Scientist: The target is a GIY-YIG domain-containing protein from Pseudomonadota, possibly just one domain of it, and the binder is a nanobody.

Target sequence: MAFWTYMLKCADGHFYVGHSDNLEARVAAHQSGTIGGYTHCRRPVVLVWSEYFSKREEAIAAERQIKGWSRAKKRALIDGDWGLISRLARSRS

Starting nanobody: QVQLQESGGGLVQAGGSLRLSCAASGSISSIDIMGWYRQAPGKQREFVAISFVGLLKYAGSVKGRFTISRDNAKNTVYLQMNSLEPEDTAVYYCNVLNGDDSYWGQGTQVTVSA

The two are predicted to dock like this:
């Protein structure tokens, strides 16, 4: 069964991260306002990144980690720039 | 503090294989991304492969020839390099993100002779 981690850009410019076993239906629900909470009052929302996982726990783990990323790392993720993600987390020592 | 130890580099003939290892030790709380980069003489360091959760990503030049894997119990990432070409000659660096901190290994030389 397929699972997805995804990121939406909200109208206020902030990012929302979630997971689902049906990406298209979940994004449509956010856009239509049938999901309450964070995205409802921040519509319109746009899907800006998603990734497939074969296991639910992987999609959940990815969601948890990406939620904690800085705005700059989330932007680099949208661009697919894994090298930049690594450099943005570089130690200052 | 996280310490990285690469191994497995060396000299190999074109068409050959090598397996690189990178073990992370020290103050490890959570590892988001483990990956491999390489730098050939006179070139900038370039992305080779990463492992993020179950997501594996590769540079186009190594797709189908290189395979990244990781053993989370040992905090170790591997790079299996098959069908090596002289153009793969470089110092290979391990990179680990542990929370917001990024760590790099000392590098291991891979030389592919014609």
């Amino acid at each position: 069964m397929a699972f997805w981690t995804y990121m939406l850009k909200c109208a206020d410019g902030h990012f929302y991260v979630g997971h689902s076993d049906n990406l298209e239906a979940r994004v449509a629900a956010h856009q239509s306002g049938t999901i309450g909470g964070y995205t409802h009052c921040r519509r319109p929302v746009v899907l800006v990144w998603s990734e497939y996982f074969s296991k639910r726990e992987e999609a959940i783990a990815a969601e948890r980690q990406i939620k904690g990323w800085s705005r700059a790392k989330k932007r680099a993720l949208i661009d697919g720039d894994w090298g930049l993600i690594s450099r943005l987390a570089r130690s200052r020592s | 503090q996280v310490q990285l130890q690469e191994s497995g580099g060396g000299l190999v003939q074109a068409g050959g294989s090598l397996r690189l290892s990178c073990a992370a030790s020290g103050s490890i709380s959570s590892i988001d991304i483990m990956g491999w980069y390489r730098q050939a003489p006179g070139k900038q360091r370039e992305f080779v492969a990463i492992s993020f959760v179950g997501l594996l990503k590769y540079a186009g030049s190594v797709k189908g020839r290189f395979t990244i894997s990781r053993d989370n119990a040992k905090n170790t990432v591997y790079l299996q390099m098959n069908s090596l070409e002289p153009e793969d000659t470089a110092v290979y660096y391990c990179n680990v993100l542990n929370g917001d901190d990024s760590y790099w290994g000392q590098g291991t030389q891979v030389t592919v002779s014609a």

Where does it sit?

Colleague: On a largely helical surface around the target's Trp82, flanked by Glu51 and Lys73. All structures and binding effects here are computed, and none is measured. Numbering is sequential along each chain, not by an antibody scheme. Mutations are always in the nanobody, and the residues they contact are the target's.

Scientist: Take Phe52 to Gln with Asp101 to Leu. In CDR2, Phe52 lies against Ala62, Gln65, Ile66, Trp69 and Trp82; in CDR3, Asp101 grazes Ala89.

Colleague: That candidate is expected to be a much weaker binder, with no reliable placement. Glutamine probably suits that mostly nonpolar patch poorly.

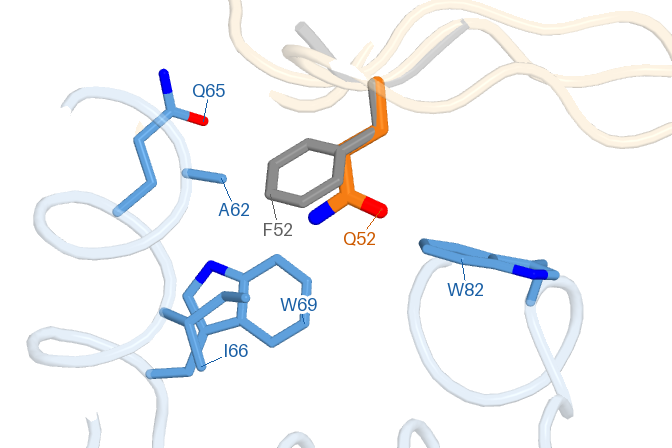
Phe52 to Gln, overlaid on the earlier pose near target Ala62, Ile66 and Trp82, with the old side chain gray, the new orange and target residues blue. Only one of the repeated predictions is pictured each time, with dashes for its possible hydrogen bonds; the text counts only contacts that most of the models share.

Scientist: What about Phe52 to Trp, with Leu55 to Ala? Leu55 rests on the target's Glu51 and Phe53.

Colleague: The pair outperforms in silico and becomes the parent sequence. Trp52 trades Trp69 for Trp49 and hydrogen-bonds to Gln65, while Ala55 touches only Glu51. Indole offers both a broad surface and a hydrogen-bond donor, which may explain the gain.

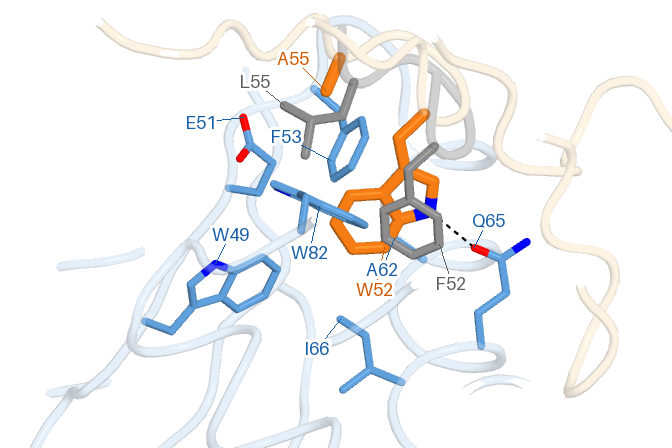
Phe52 to Trp and Leu55 to Ala, with target Trp49, Glu51, Gln65 and Trp82.

Scientist: Then Trp52 to Leu, at that same patch, and Ser102 to Val? Ser102 touches Ala89 and pairs backbone to backbone with Arg90 and Arg92.

Colleague: Affinity is expected to drop sharply, and no dependable pose emerges. Leucine may be too small to replace the indole.

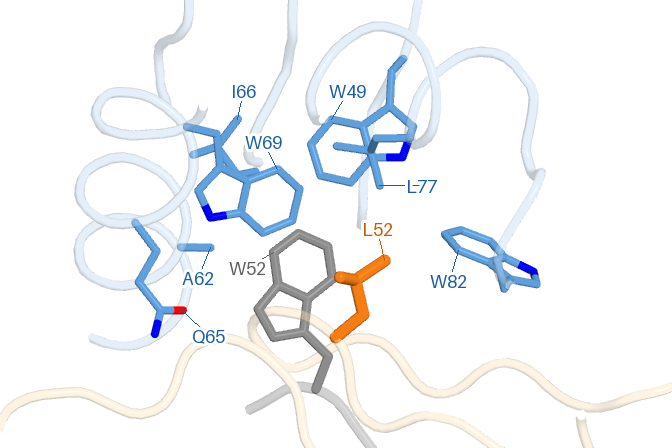
Trp52 to Leu, with target Trp49, Gln65, Ile66 and Trp82.

Scientist: In CDR1, Ile31 to Val and Ile33 to Phe? Ile31 has no consistent partner; Ile33 meets Trp69 and Trp82.

Colleague: This candidate underperforms in silico. Phe33 keeps both tryptophans and Val31 reaches Ala61 and Gln65, so the contacts don't explain the loss.

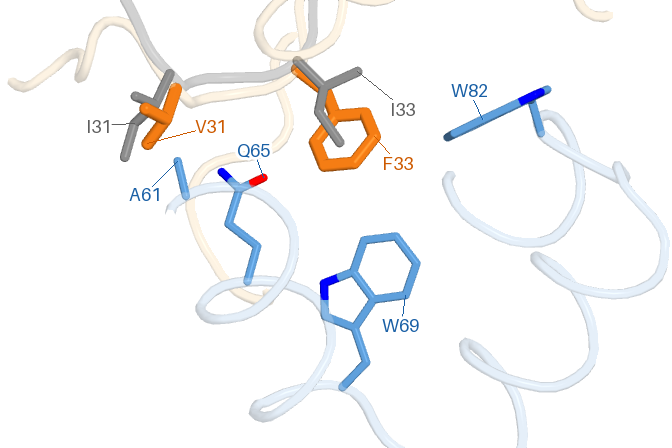
Ile31 to Val and Ile33 to Phe, with target Ala61, Gln65, Trp69 and Trp82.

Scientist: Ile50 leans on Trp82. Suppose we combine Ile50 to Phe with Ser102 to Val, beside Ala89.

Colleague: A far weaker binder is expected. Phe50 still meets Trp82; Val102 touches Ser86 and Ala89, but its backbone pairing is gone. The larger ring might shift the nanobody's seating.

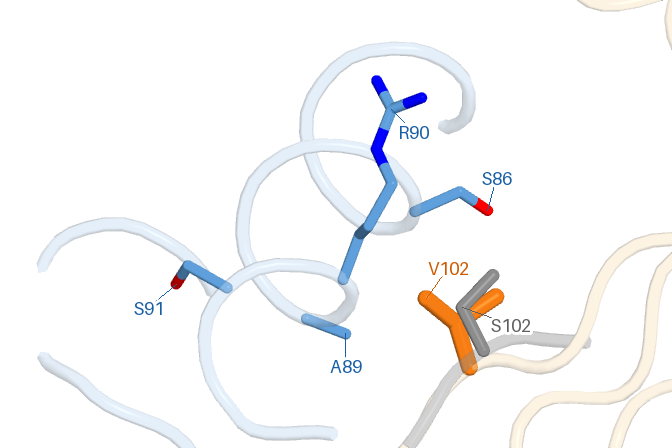
Ser102 to Val, with target Ser86, Ala89 and Arg90.

Scientist: And Val53 to Leu with Asp100 to Asn? Val53 contacts the target's Phe53 and Glu58; Asp100 salt-bridges Lys73 and pairs with Arg90's backbone.

Colleague: Together they are expected to enhance affinity, giving a new parent sequence. Leu53 adds Ala61 and Ala62, the nanobody's Trp52 reaches Leu77, and Asn100 hydrogen-bonds to Lys73 while keeping the backbone pairing. Fuller packing may help, though neither mutation is tested alone.

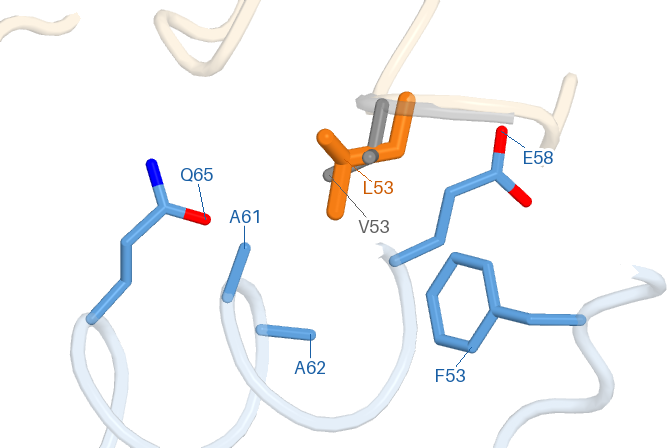
Val53 to Leu, with target Phe53, Glu58, Ala61 and Ala62.

Scientist: How about Gly54 to Leu and Tyr103 to Ser? Gly54 skims the target's Phe53 and Glu58, and Tyr103 lies against Arg92.

Colleague: It underperforms badly in silico. Neither replacement makes much contact, and the nanobody's Trp52 and Leu53 lose Leu77 and Ala61, respectively. The loop may need glycine's flexibility, or Arg92 its aromatic partner.

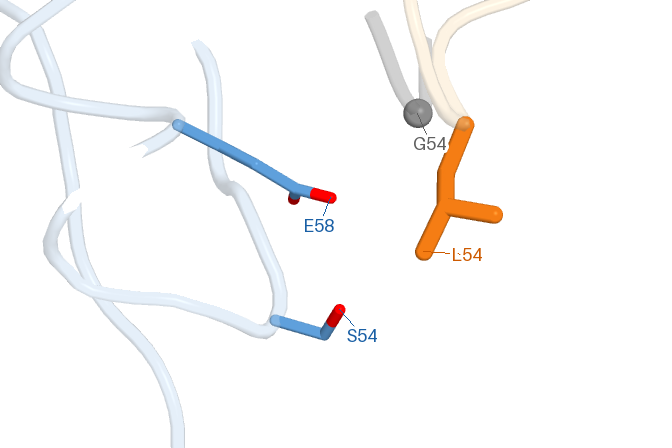
Gly54 to Leu, with target Ser54 and Glu58.

Scientist: Consider Trp52 to Tyr, in the patch around Ile66, with Gly99 to Lys. Gly99 only brushes Trp69 and Lys73.

Colleague: That is expected to reduce affinity greatly. Tyr52 keeps Ala62 and the Gln65 hydrogen bond but loses Trp49, Ile66, Leu77 and Trp82, suggesting the bond cannot replace packing. Lys99 also brings positive charge near Lys73.

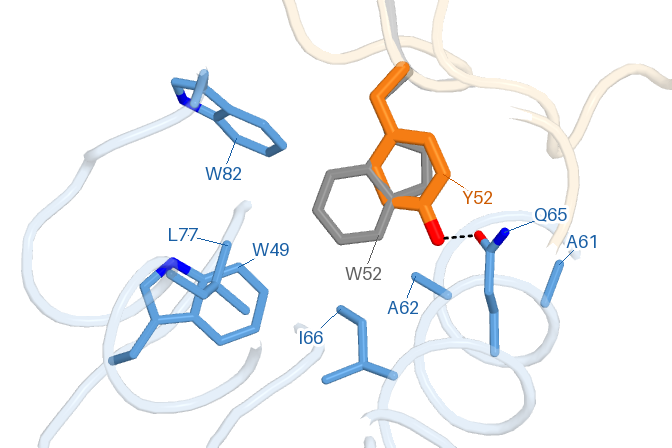
Trp52 to Tyr, with target Trp49, Gln65, Ile66, Leu77 and Trp82.

Scientist: What of Asn100 to Asp, at Lys73, with Ser102 to Val, at Ala89?

Colleague: Predicted affinity is about unchanged, so the parent sequence stays. Asp100 salt-bridges Lys73 and Arg90, and Val102 adds Ser91 with its backbone bonds intact. Valine seems tolerable here, which casts suspicion on its earlier companions, Leu52 and Phe50.

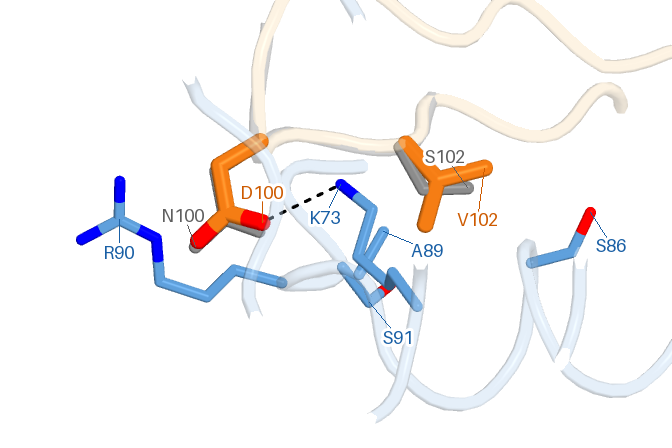
Asn100 to Asp and Ser102 to Val, with target Lys73, Ala89, Arg90 and Ser91.

Scientist: Next, Ile50 to Trp and Ala55 to Arg? The old residues touch Trp82 and Glu51, respectively.

Colleague: The candidate is expected to be a much weaker binder. Arg55 salt-bridges Glu51 and contacts the target's Tyr52 and Phe53, while Trp50 stays on Trp82. But CDR1 loses holds on Gln65 and Trp69, and the nanobody's Tyr37 loses its bond to Trp82's backbone. Added bulk may displace these neighbors.

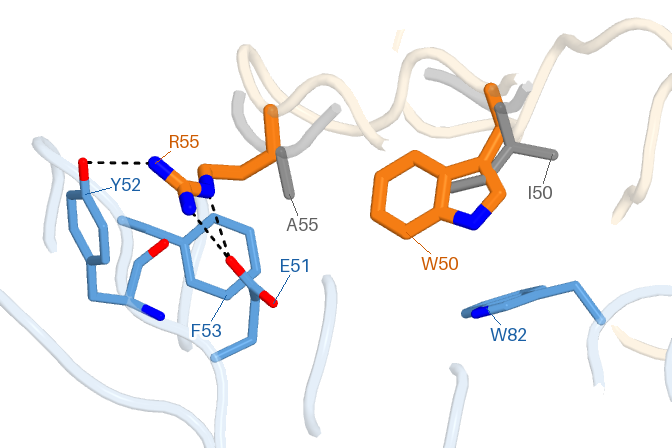
Ile50 to Trp and Ala55 to Arg, with target Glu51, Tyr52, Phe53 and Trp82.

Scientist: Ile33 to Pro and Ser102 to Asp? Ile33 spans Trp69 and Trp82, and Ser102 adjoins Ala89.

Colleague: In silico, it underperforms by a wide margin. Asp102 keeps its pairing and adds a hydrogen bond to Ser86, but Pro33 loses Trp69. Proline's short reach and constrained backbone could be responsible.

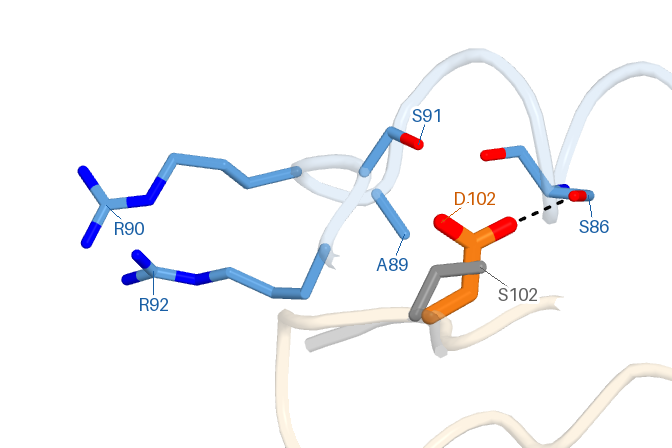
Ser102 to Asp, with target Ser86, Ala89, Arg90 and Arg92.

Scientist: Both Ile50 and Trp52 contact Trp82. What happens with Ile50 to Phe and Trp52 to Leu together?

Colleague: Affinity is expected to fall steeply, and the nanobody finds no convincing position. The extra ring apparently cannot compensate for the missing indole.

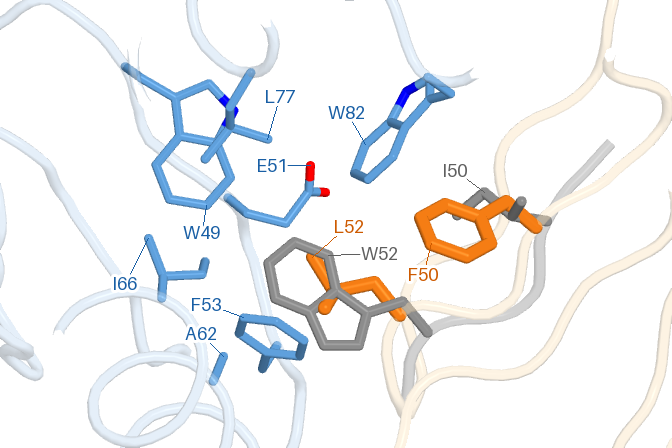
Ile50 to Phe and Trp52 to Leu, with target Trp49, Ile66, Leu77 and Trp82.

Scientist: Take Leu97 to Met and Asp101 to Lys. Leu97 grazes Trp82, Ile85, Ser86 and Ala89; Asp101 salt-bridges Arg92.

Colleague: It performs comparably in silico and isn't carried forward. Met97 settles against Trp82, Ile85 and Ala89, while Lys101 puts like charge beside Arg92 and the nanobody's Asn100 loses Lys73. Better packing may offset poorer polar contacts.

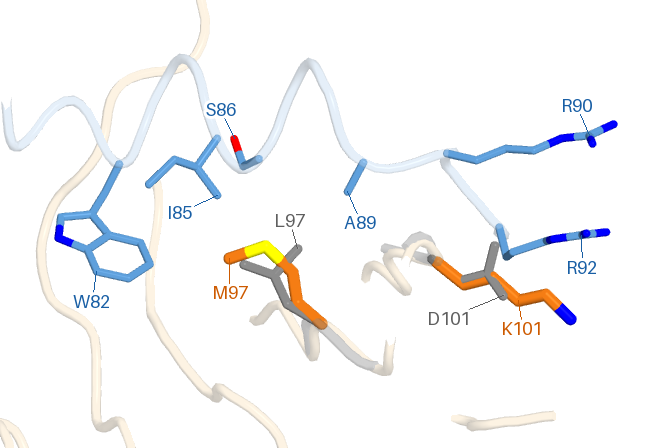
Leu97 to Met and Asp101 to Lys, with target Trp82, Ile85, Ala89 and Arg92.

Scientist: And Lys57 to Tyr with Asn100 to Glu? Lys57 salt-bridges Glu51, and Asn100 bonds to Lys73.

Colleague: Little change in affinity is expected, and the parent sequence stands. Tyr57 hydrogen-bonds to Glu51 and touches Trp82, perhaps making up for the salt bridge. Glu100 retains only the backbone bond to Arg90.

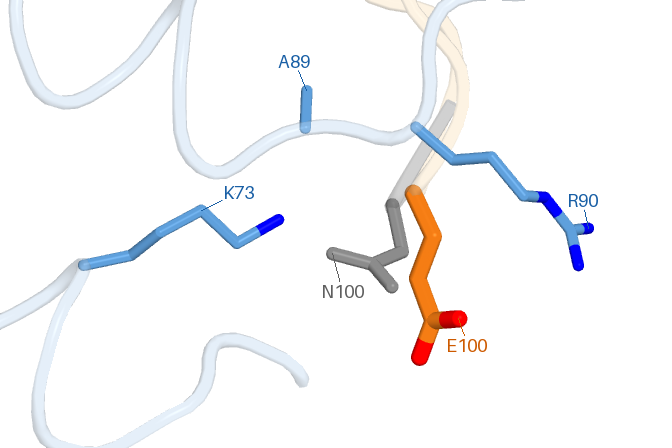
Asn100 to Glu, with target Lys73, Ala89 and Arg90.

Scientist: Ile33 to Met with Trp52 to Ala, where both old residues meet Trp82?

Colleague: This is expected to be a far weaker binder, and its placement is uncertain. A methyl group probably leaves most of the tryptophan's space empty.

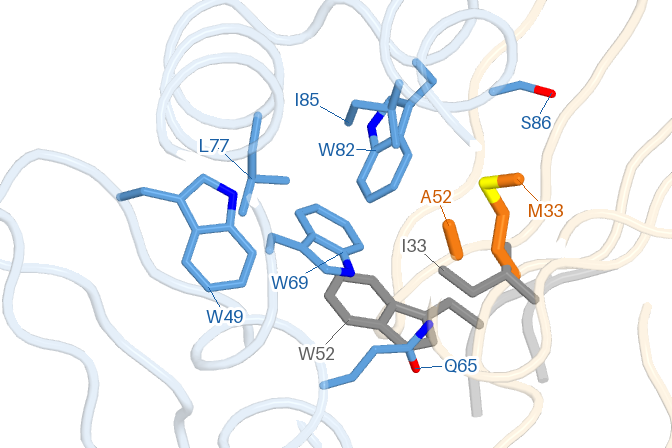
Ile33 to Met and Trp52 to Ala, with target Trp49, Trp69, Leu77 and Trp82.

Scientist: What about Ile50 to Gly and Trp52 to Phe, again over Trp82?

Colleague: The pair underperforms heavily in silico. Gly50 makes no lasting contact, and Phe52 keeps only Ala62, Ile66 and Trp82. Shrinking both probably leaves this patch underfilled.

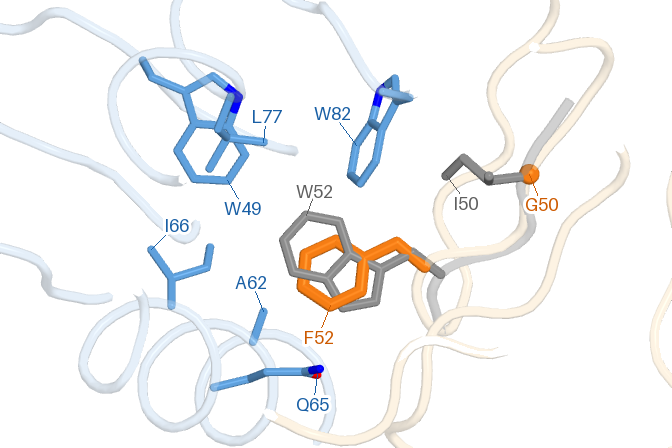
Ile50 to Gly and Trp52 to Phe, with target Ala62, Ile66 and Trp82.

Scientist: Suppose Trp52 to His, in the nonpolar patch, and Gly54 to His, just within reach of Glu58.

Colleague: They are expected to reduce affinity substantially. His52 hydrogen-bonds to Glu51 and Gln65, and His54 to Glu58. Yet His52 packs against only Ala62, and the nanobody's Leu53 loses Ala61 and Ala62. Polar bonds seem a poor trade for that packing.

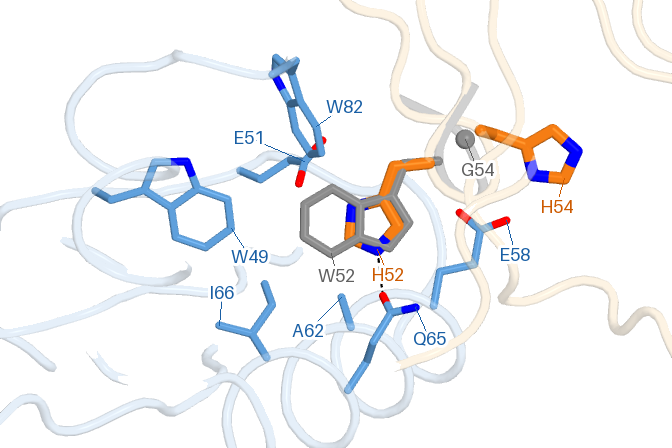
Trp52 to His and Gly54 to His, with target Glu51, Glu58, Ala62 and Gln65.

Scientist: Leu53 to Ala with Asn100 to Asp? Leu53 covers the target's Phe53, Glu58, Ala61 and Ala62; Asn100 meets Lys73.

Colleague: It roughly matches the parent sequence in silico, without replacing it. Asp100 salt-bridges Lys73, and Ala53 gives up both alanines. The nanobody's Ile31 now reaches the target's Phe53, Glu58 and Ala61, possibly compensating.

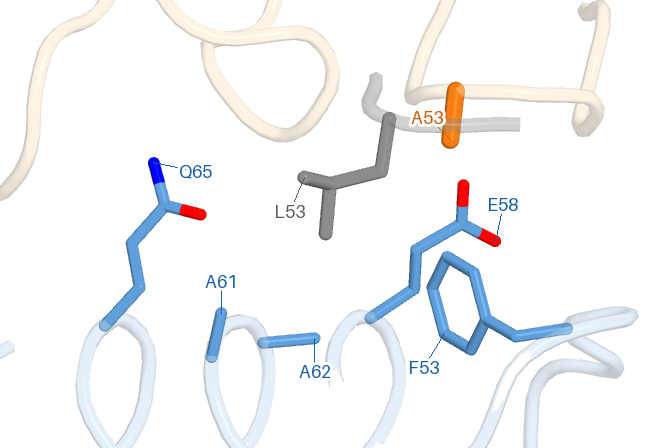
Leu53 to Ala, with target Phe53, Glu58, Ala61 and Ala62.

Scientist: And Gly54 to Lys, near Glu58, with Ser102 to Asn, beside Ala89?

Colleague: A weaker binder is expected. Asn102 keeps its pairing and adds a bond to Ser86's backbone, but Lys54 hardly reaches Glu58, and the nanobody's Trp52 and Leu53 lose contacts. Replacing glycine may again disturb CDR2.

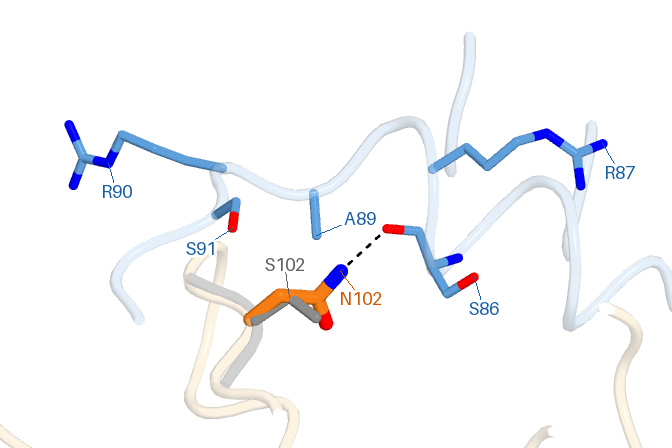
Ser102 to Asn, with target Ser86, Ala89 and Arg90.

Scientist: Which candidate is best overall?

Colleague: The one combining Phe52 to Trp, Val53 to Leu, Leu55 to Ala and Asp100 to Asn. It is expected to be a much stronger binder than the start, with a confidently modelled interface.

Final nanobody: QVQLQESGGGLVQAGGSLRLSCAASGSISSIDIMGWYRQAPGKQREFVAISWLGALKYAGSVKGRFTISRDNAKNTVYLQMNSLEPEDTAVYYCNVLNGNDSYWGQGTQVTVSA

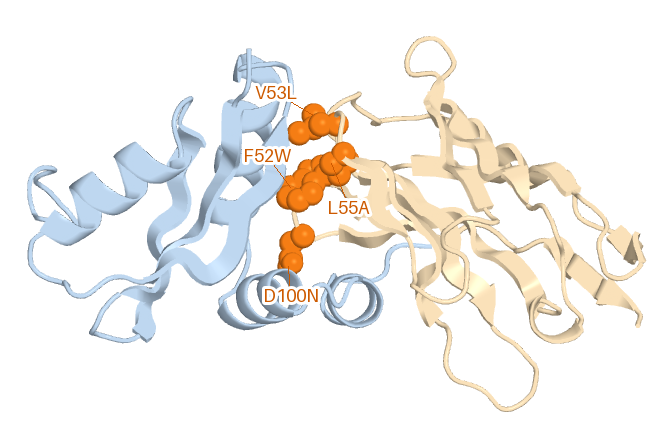
The final complex, with the target pale blue, the nanobody pale orange and side chains differing from the start as orange spheres.

Scientist: So what does this target want?

Colleague: The predictions favor nonpolar packing around its Trp82, though paired mutations make each position's role an inference. On the nanobody, that means Trp52, which reaches Trp49, Ile66 and Leu77 and bonds to Gln65, supported by Ile33, Ile50 and framework Tyr37 and Phe47. Leu53 and Gly54 suit the neighboring surface, although Ala53 can be accommodated. Position 57 suits a hydrogen-bond donor for Glu51. In CDR3, backbone pairing from positions 100 and 102 to Arg90 and Arg92 seems to matter more than particular salt bridges.

The predictions argue against shrinking position 52, putting an aromatic or glycine at 50, proline at 33 or a bulky side chain at 54, and buying new polar contacts at the cost of central packing.